Mutations in a minibinder against a Kurthia DUF309 protein

The target is a DUF309 domain-containing protein from Kurthia: MHPMNHPAFVQFLTYFNGNQDFFECHEVLEDYWKEIAERERKHPLVGYIQLATGLYHWRRGNSRGAKTLLVRSHALLHAARTTPFAEKIDYDDLLHQIEQTRLAITEGARFETFSIGITDHLLKEMVQNEIEQLPVIDPDYLLNKHCLRDRTEVIEARELALATKQR

The starting design is a minibinder of 63 residues: MGGNLIEFLTLMEDFKEKVKRNGSRDREAREAIFEDSASLIKEALGPAFAEVFEEYYRRNYVQ

Predicted complex (target, then binder):
């Protein structure tokens, strides 16, 4: 299966383009990353997760966190441009939009989103069909959506951050 | 289901790069970078993640 056809990536595009639920975007992709590439901190999925998380924080007024995440997202996705994770979308436009978003944050602009252009016809139809099934969501819910911190996730972060580096 | 791990690791890597660039030989600068990054992590992810970062700093940058 092409990695961009995986249900988690379809769901990511659905949330990103369909209702701008960036919280769900990063959740579905982090699960996907843990499934196929855990410990691979420069995997292309990490770049997409950083993009979604950056927009999540910008919407909530955390401009410093948002800028940091978008800088890292752009660098990682630029490096990933020859991988299968770049093949089914308008990748040059995506990289351009991330950079324009970073500049907008730096200049203090109001929160604004963009869509990821999908170039593969089958993927585009799958995502469009999923978007049509999305529930109507209160904009205040999207702004104030908050993940309760799971103790398991903090333990996992401790393991990954505090583990002795091995070459 | 949690979604904060990549964000934490990203902010950790950002801290490491800032230290390498500006604080590897200057303890005062390194501590300022640490304090700013700890504040950023706490704001974005809450106190539990900030405590993990503080422990990481102690183990790798403090005797």

The site is largely helical. In the starting complex, the binder's first helix lies across a hydrophobic patch formed by target Trp33, Val46 and Ile49, and also meets target Arg41, His57 and Arg72. Its second helix reaches target Arg64, and its third rests on the target helix that carries Glu153 through Leu162.

All structures and effects here are computed, coming from comparisons of predicted interfaces and not from measurement. Each step mutates the incumbent, the best design so far, and is judged against it.

Step 1 combines Ile6→Leu, Met12→Gln and Leu45→Gln. Predicted binding strength for this variant is far lower than for the incumbent. In the binder's first helix, Ile6 originally sits against target Glu30, Trp33, Val46 and Ile49, and Met12 against target Ala161. In the second, the backbone of Leu45 hydrogen-bonds to target Arg149. The variant cannot be placed reliably on the target, and the loss cannot be assigned to any one mutation.

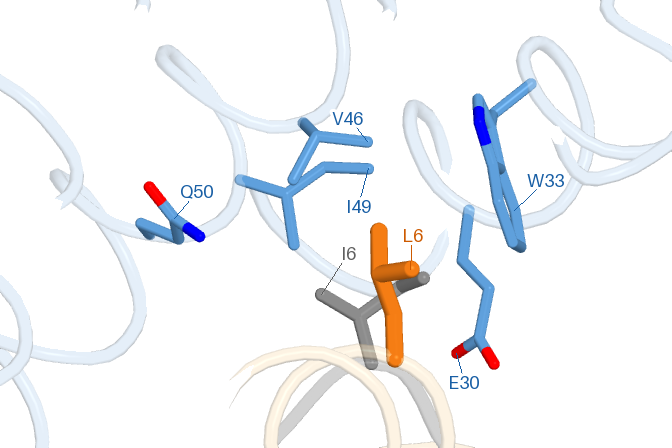
Ile6→Leu is shown with the old side chain in gray, the new one in orange, and target Glu30, Trp33, Val46, Ile49 and Gln50 in blue. Only one of the repeated predictions is pictured each time, with dashes for its possible hydrogen bonds; the text counts only contacts that most of the models share.

Step 2 makes Asp14→Tyr, which, per the model, probably impairs recognition of the target severely. Binder Asp14 lies in the first helix against target Thr68. A large aromatic ring may not fit where the short acid does, though the variant's position is too uncertain to show this.

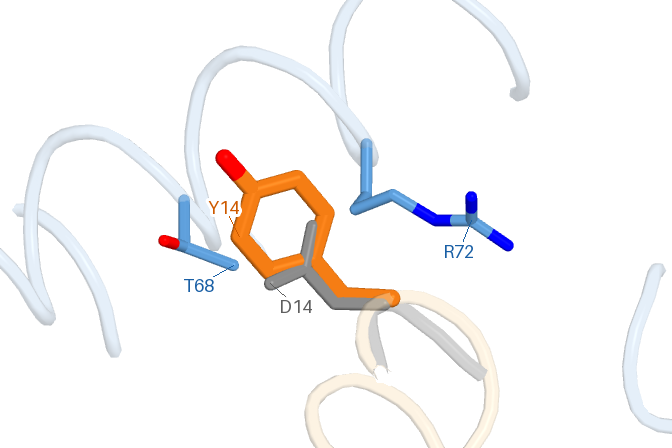
Asp14→Tyr is shown near target Thr68 and Arg72, with the variant laid onto the earlier design's pose.

Step 3 sets Ile6→Phe against the incumbent, and the computed result is far worse. Binder Ile6 fits the hydrophobic patch around target Trp33, whereas the variant has no dependable binding mode. Phenylalanine is also hydrophobic, so its bulk and flat shape are the likelier problem.

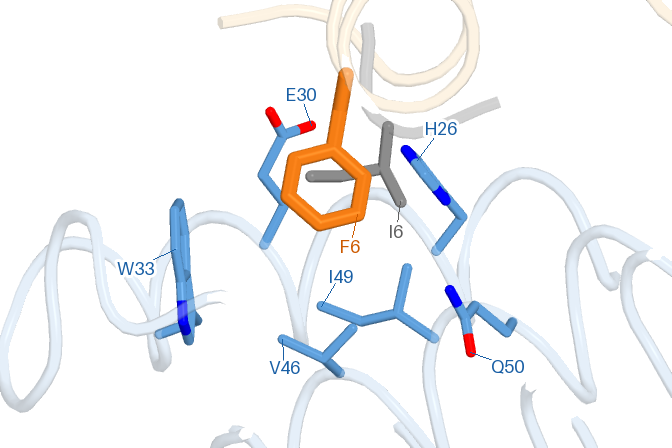
Ile6→Phe is shown among target His26, Glu30, Trp33, Val46, Ile49 and Gln50.

Step 4 introduces Ile6→Tyr, and predicted binding to the target drops sharply. No trustworthy arrangement replaces the isoleucine's contacts with target Trp33, Val46 and Ile49. An aromatic ring fares badly with or without a hydroxyl, which suggests that room in this patch is limited.

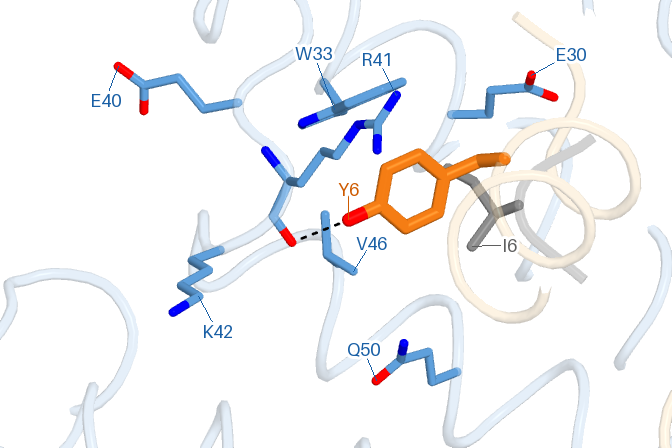
Ile6→Tyr is shown with target residues including Glu30, Trp33, Arg41, Val46 and Gln50.

Step 5 makes Leu45→Phe, and in silico affinity declines steeply relative to the incumbent. Binder Leu45 meets target Arg149 through its backbone, which phenylalanine could do equally well. With the variant's placement unresolved, the contacts do not explain the loss.

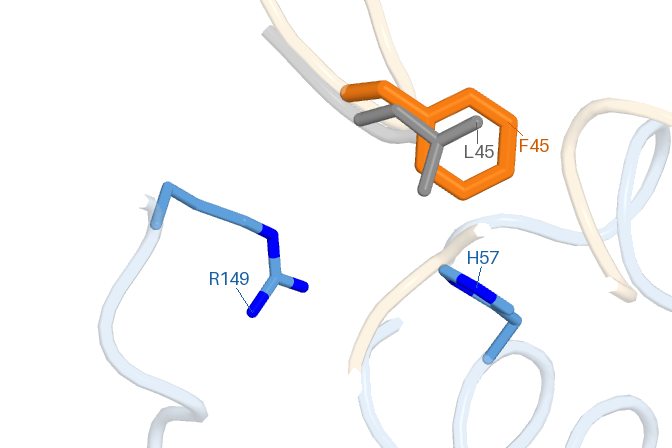
Leu45→Phe is shown beside target His57 and Arg149.

Step 6 makes Glu7→Gln, and modelled engagement of the target persists about unchanged. Binder Glu7, in the first helix, touches target Thr53, His57 and Leu69 and hydrogen-bonds to the histidine. Glutamine keeps that bond and the Thr53 contact, so the negative charge appears dispensable. The incumbent stays.

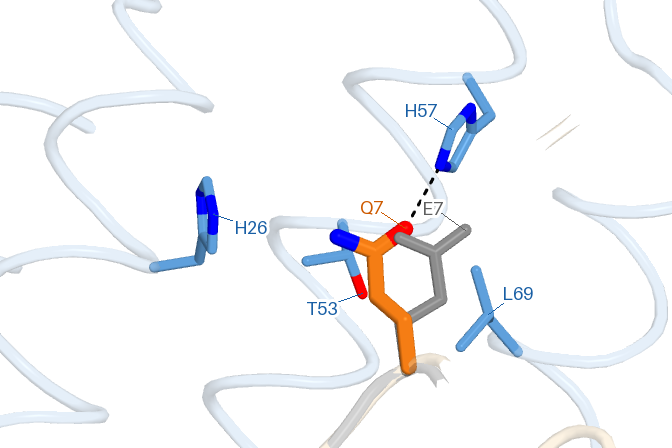
Glu7→Gln is shown with target His26, Thr53, His57 and Leu69.

Step 7 combines Leu9→Lys, Glu43→Ser and Leu45→Val. Binding strength is predicted to be lower than for the incumbent. Beforehand, binder Leu9 rests on target Arg41 and Leu160, binder Glu43 touches target Asn62 and forms a salt bridge with Arg64, and the binder's Leu45 backbone bonds to target Arg149. A lysine beside an arginine or the removal of a salt bridge could be costly, but the variant has no reliable pose and no cause is isolated.

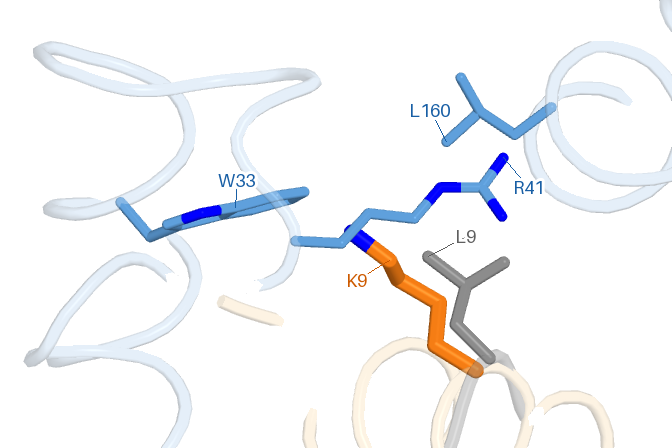
Leu9→Lys is shown near target Trp33, Arg41 and Leu160, with the variant laid onto the earlier design's pose.

Step 8 makes Ile6→Leu alone, which, according to the model, probably impairs recognition. Leucine matches isoleucine in size but branches further from the backbone, and the variant finds no convincing seat on the target's Trp33 patch. Shape therefore seems to matter as well as volume. The loss is smaller than in step 1, suggesting that one or both glutamines add to the damage there.

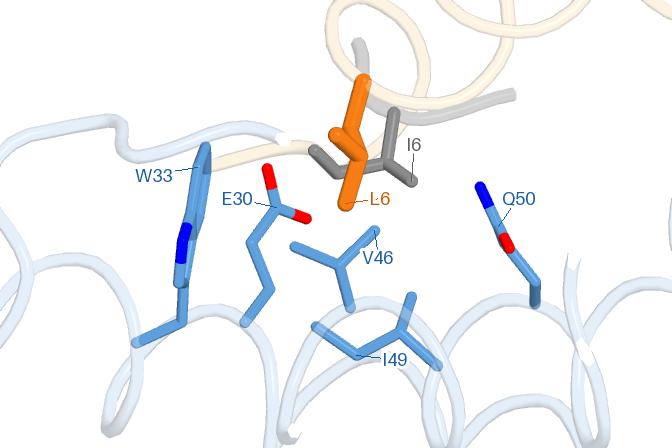
Ile6→Leu is shown against target Glu30, Trp33, Val46, Ile49 and Gln50.

Step 9 compares Glu7→Phe, Ala44→Lys and Ala48→Val together with the incumbent, and the prediction is far worse. In the incumbent, binder Glu7 bonds to target His57, binder Ala44 only grazes target His57, Asn62 and Arg149, and binder Ala48, in the third helix, meets target Val154. All three replacements are larger, so crowding is plausible, but the new contacts are too uncertain to read.

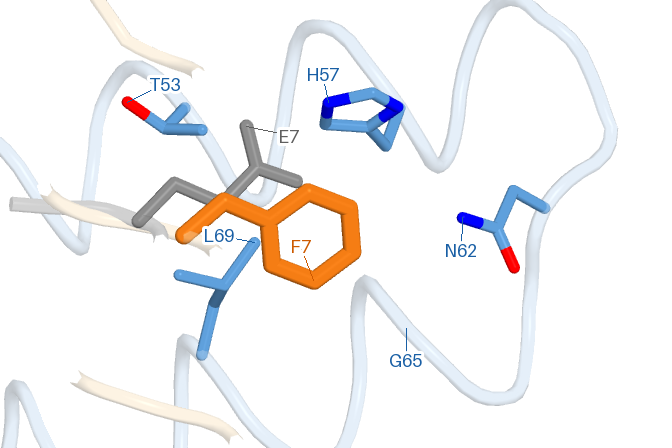
Glu7→Phe is shown with target Thr53, His57, Asn62, Gly65 and Leu69.

Step 10 introduces Glu17→Asp, and predicted binding rises. Either acid at this first-helix position forms a salt bridge with target Arg72, and the shorter aspartate may hold it in a better geometry. Elsewhere, a backbone hydrogen bond appears between binder Glu13 and target Arg72, while one between binder Leu5 and target Glu30 disappears. Asp17 is carried forward.

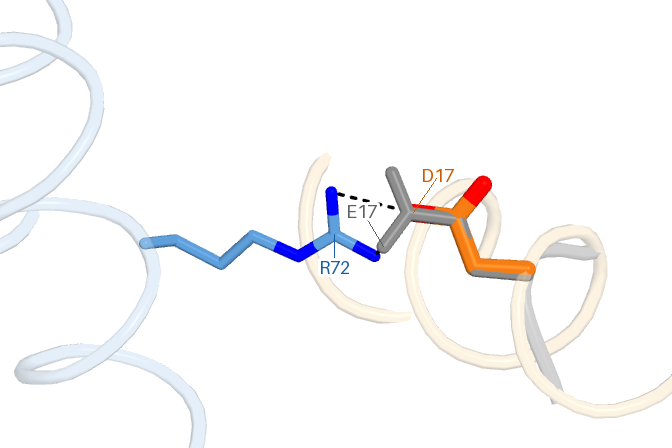
Glu17→Asp is shown beside target Arg72.

Step 11 makes Ala44→Met, and in silico affinity improves over the incumbent. Alanine hardly reaches the target from the second helix, but methionine lies against target His57, Gly65 and Leu69, and its backbone hydrogen-bonds to target Arg149. The long, flexible, nonpolar side chain probably fills space that alanine leaves empty. Binder Glu13 loses its backbone bond to target Arg72. Met44 joins the incumbent.

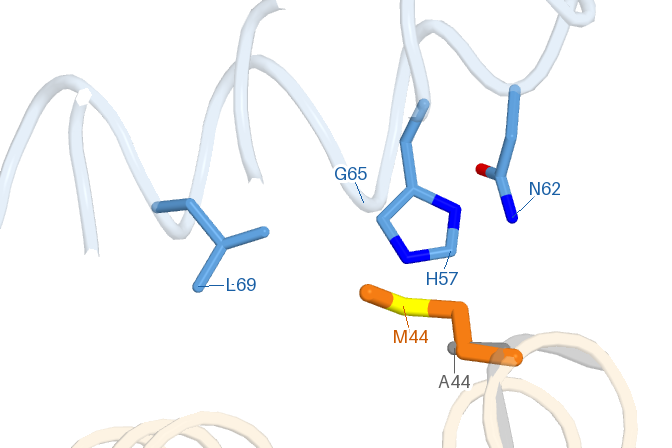
Ala44→Met is shown with target His57, Asn62, Gly65 and Leu69.

Step 12 makes Glu7→Arg, and modelled engagement wanes greatly. Like glutamate, arginine hydrogen-bonds to target His57, though its packing shifts from that residue to target Thr53, and binder Leu45 loses its backbone bond to target Arg149. These modest changes do not account for so large a loss. Arginine's length or positive charge may be poorly tolerated here.

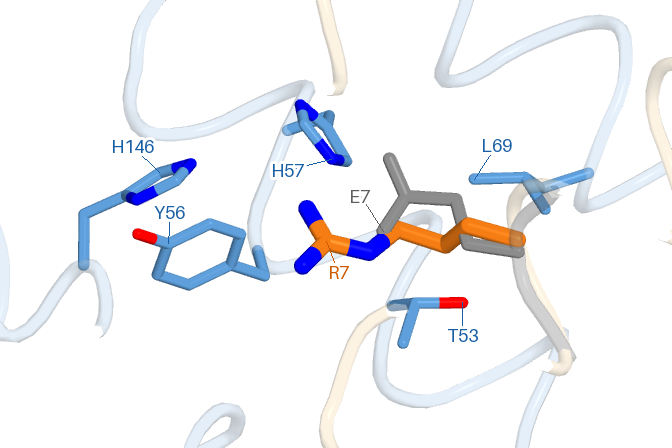
Glu7→Arg is shown among target Thr53, Tyr56, His57, Leu69 and His146.

Step 13 pairs Phe49→Tyr with Arg59→Lys, both in the third helix. Predicted binding strength is higher than for the incumbent. Binder Tyr49 keeps the ring's contacts with target Arg149, Glu153, Val154 and Ala157 and adds a hydrogen bond to Glu153, while the side chain of binder Asn4 lets go of that glutamate. Binder Arg59 touches target Leu162 and lies near the like charge of Arg158, whereas lysine only brushes Leu162. The backbone bond between binder Glu13 and target Arg72 also returns. The new hydroxyl, reduced repulsion or both could explain the gain, and both mutations are kept.

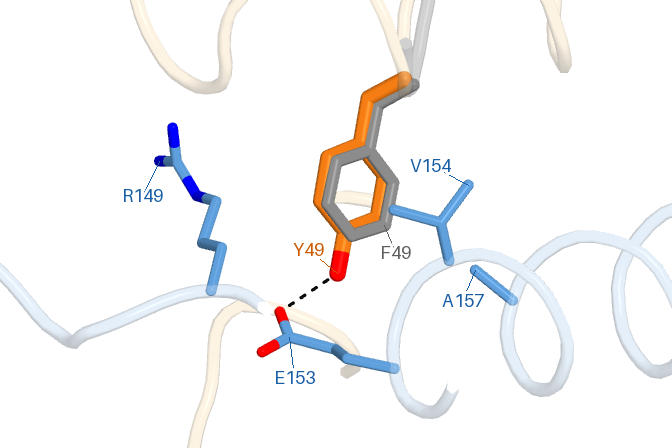
Phe49→Tyr is shown with target Arg149, Glu153, Val154 and Ala157.

Step 14 combines Leu5→Phe, Glu55→Ser and Lys59→Leu, which, per the model, probably weaken recognition. Binder Leu5, at the start of the first helix, spans target Trp33, Glu156, Ala157 and Leu160 and has a backbone bond to target Glu30. Phenylalanine retains only Trp33. Serine gives up binder Glu55's salt bridge to target Arg158 and its contact with Leu162, binder Leu59 makes no lasting contact, and binder Tyr56 also leaves target Leu162. The hold on this target helix seems to loosen in several places, so no single mutation can be blamed.

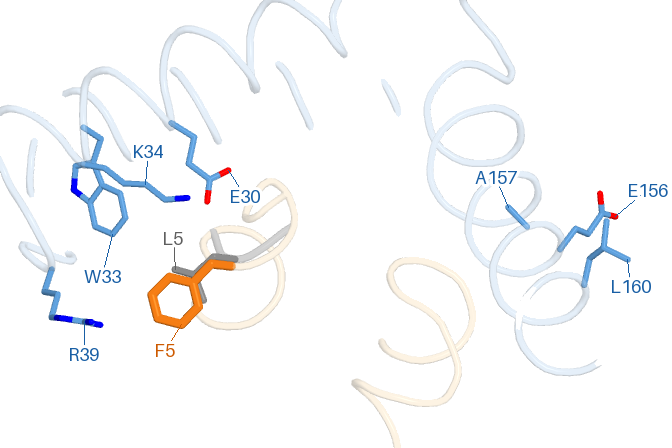
Leu5→Phe is shown with target residues including Glu30, Trp33, Glu156, Ala157 and Leu160.

Step 15 sets Glu7→Leu against the incumbent, and the computed result is roughly equivalent. Leucine stays against target Thr53 and trades the hydrogen bond to target His57 for contact with Leu69, while binder Glu13 loses its backbone bond to target Arg72. Nonpolar packing may compensate for the missing polar interaction. Glu7 is retained.

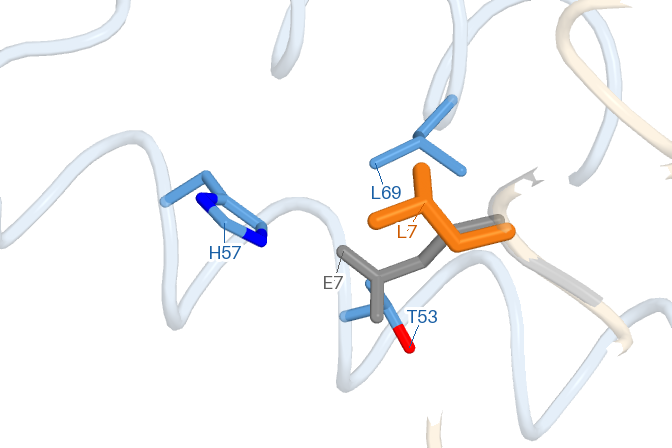
Glu7→Leu is shown beside target Thr53, His57 and Leu69.

Step 16 introduces Asp14→Ala, and predicted binding stays about level. In the incumbent, binder Asp14 touches target Thr68 and forms a salt bridge with Arg72. Alanine scarcely reaches either, and the backbone bond from binder Glu13 to that arginine is also lost. The bridge may be expendable because binder Asp17 already pairs with target Arg72. Read with step 2, this suggests that size matters more than charge here. The incumbent is unchanged.

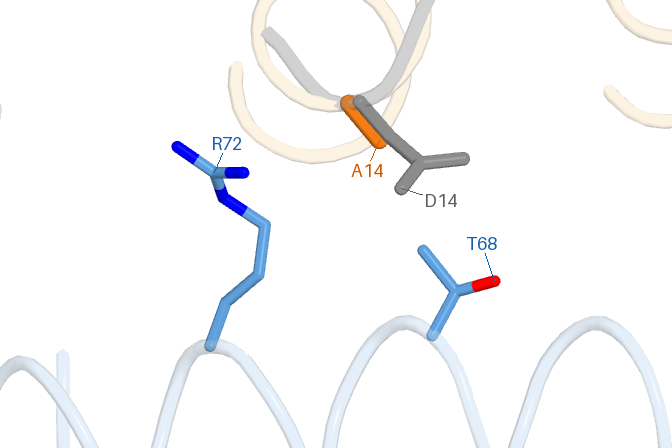
Asp14→Ala is shown near target Thr68 and Arg72.

Step 17 combines Met12→Leu, Glu13→Asp and Glu54→Arg, and in silico affinity improves over the incumbent. Binder Leu12 rests on target Ala161 as methionine does, and binder Asp13 forms a salt bridge with target Arg41 in place of the backbone bond to Arg72. Binder position 54, in the third helix, has no persistent target contact before or after. Binder Glu7 gains packing against target His57, and binder Leu45 loses its backbone bond to target Arg149. The salt bridge is a plausible source of the gain, but it is not tested alone. All three mutations are carried forward.

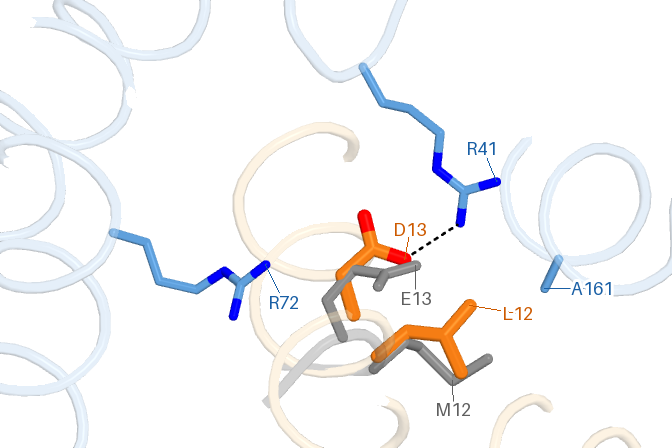
Glu13→Asp and Met12→Leu are shown with target Arg41, Arg72 and Ala161.

Step 18 makes Leu9→Trp, and modelled engagement wanes. Leucine touches target Arg41 and Leu160, whereas tryptophan leaves Leu160 and lies against target Trp33, Arg39 and Arg41. Nearby, binder Gly3 loses a backbone bond to target Glu27, and binder Leu5 loses both its backbone bond to target Glu30 and its contact with Trp33. The large ring appears to make its contacts at its neighbours' expense, and Leu9 stays.

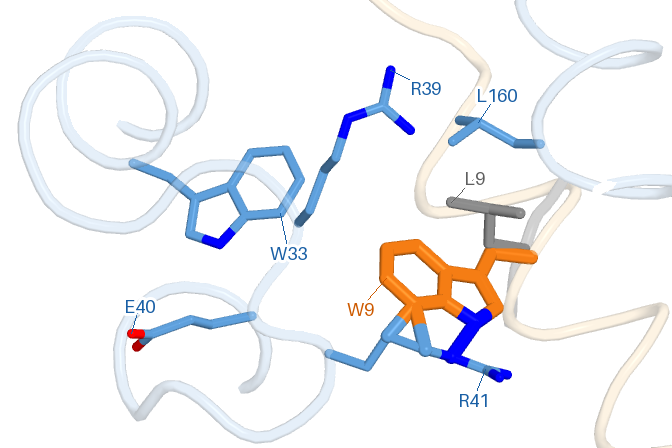
Leu9→Trp is shown among target Trp33, Arg39, Glu40, Arg41 and Leu160.

The best design overall is the one from step 17: MGGNLIEFLTLLDDFKDKVKRNGSRDREAREAIFEDSASLIKEMLGPAYAEVFREYYRKNYVQ

It carries Met12→Leu, Glu13→Asp, Glu17→Asp, Ala44→Met, Phe49→Tyr, Glu54→Arg and Arg59→Lys. Its interface is modelled with confidence, and it is predicted to bind far better than the starting design.

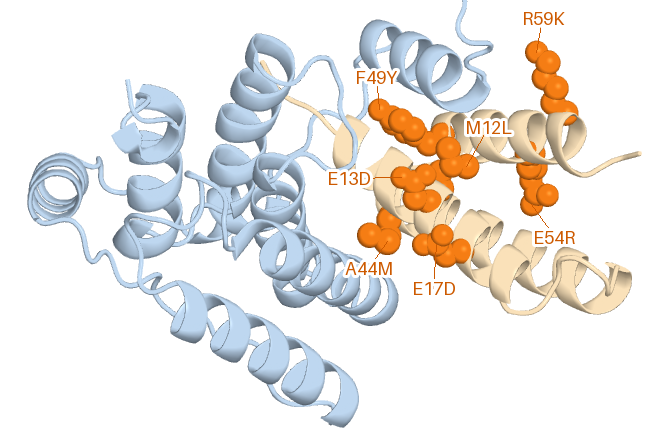
The whole final complex is shown with the target in pale blue, the binder in pale orange and the side chains that differ from the start as orange spheres.

Against this target, the predictions favor a first helix anchored by aliphatic side chains. Binder Ile6 suits the patch of target Trp33, Val46 and Ile49, where even leucine falls short, and binder Leu5 and Leu9 reach target Leu160. Position 7 accepts glutamate, glutamine or leucine, and position 14 accepts aspartate or alanine. On the second helix, the predictions favor methionine at position 44, long enough to reach target His57 and Gly65.

Around this core, they favor acids facing the target's arginines, most clearly binder Asp17 at target Arg72. Binder Asp13 at target Arg41, binder Glu55 at target Arg158 and the hydrogen bond from binder Tyr49 to target Glu153 have support only from combined mutations. The substitutions to avoid, by these predictions, are aromatic rings at binder positions 6, 9, 14 and 45, and arginine at position 7.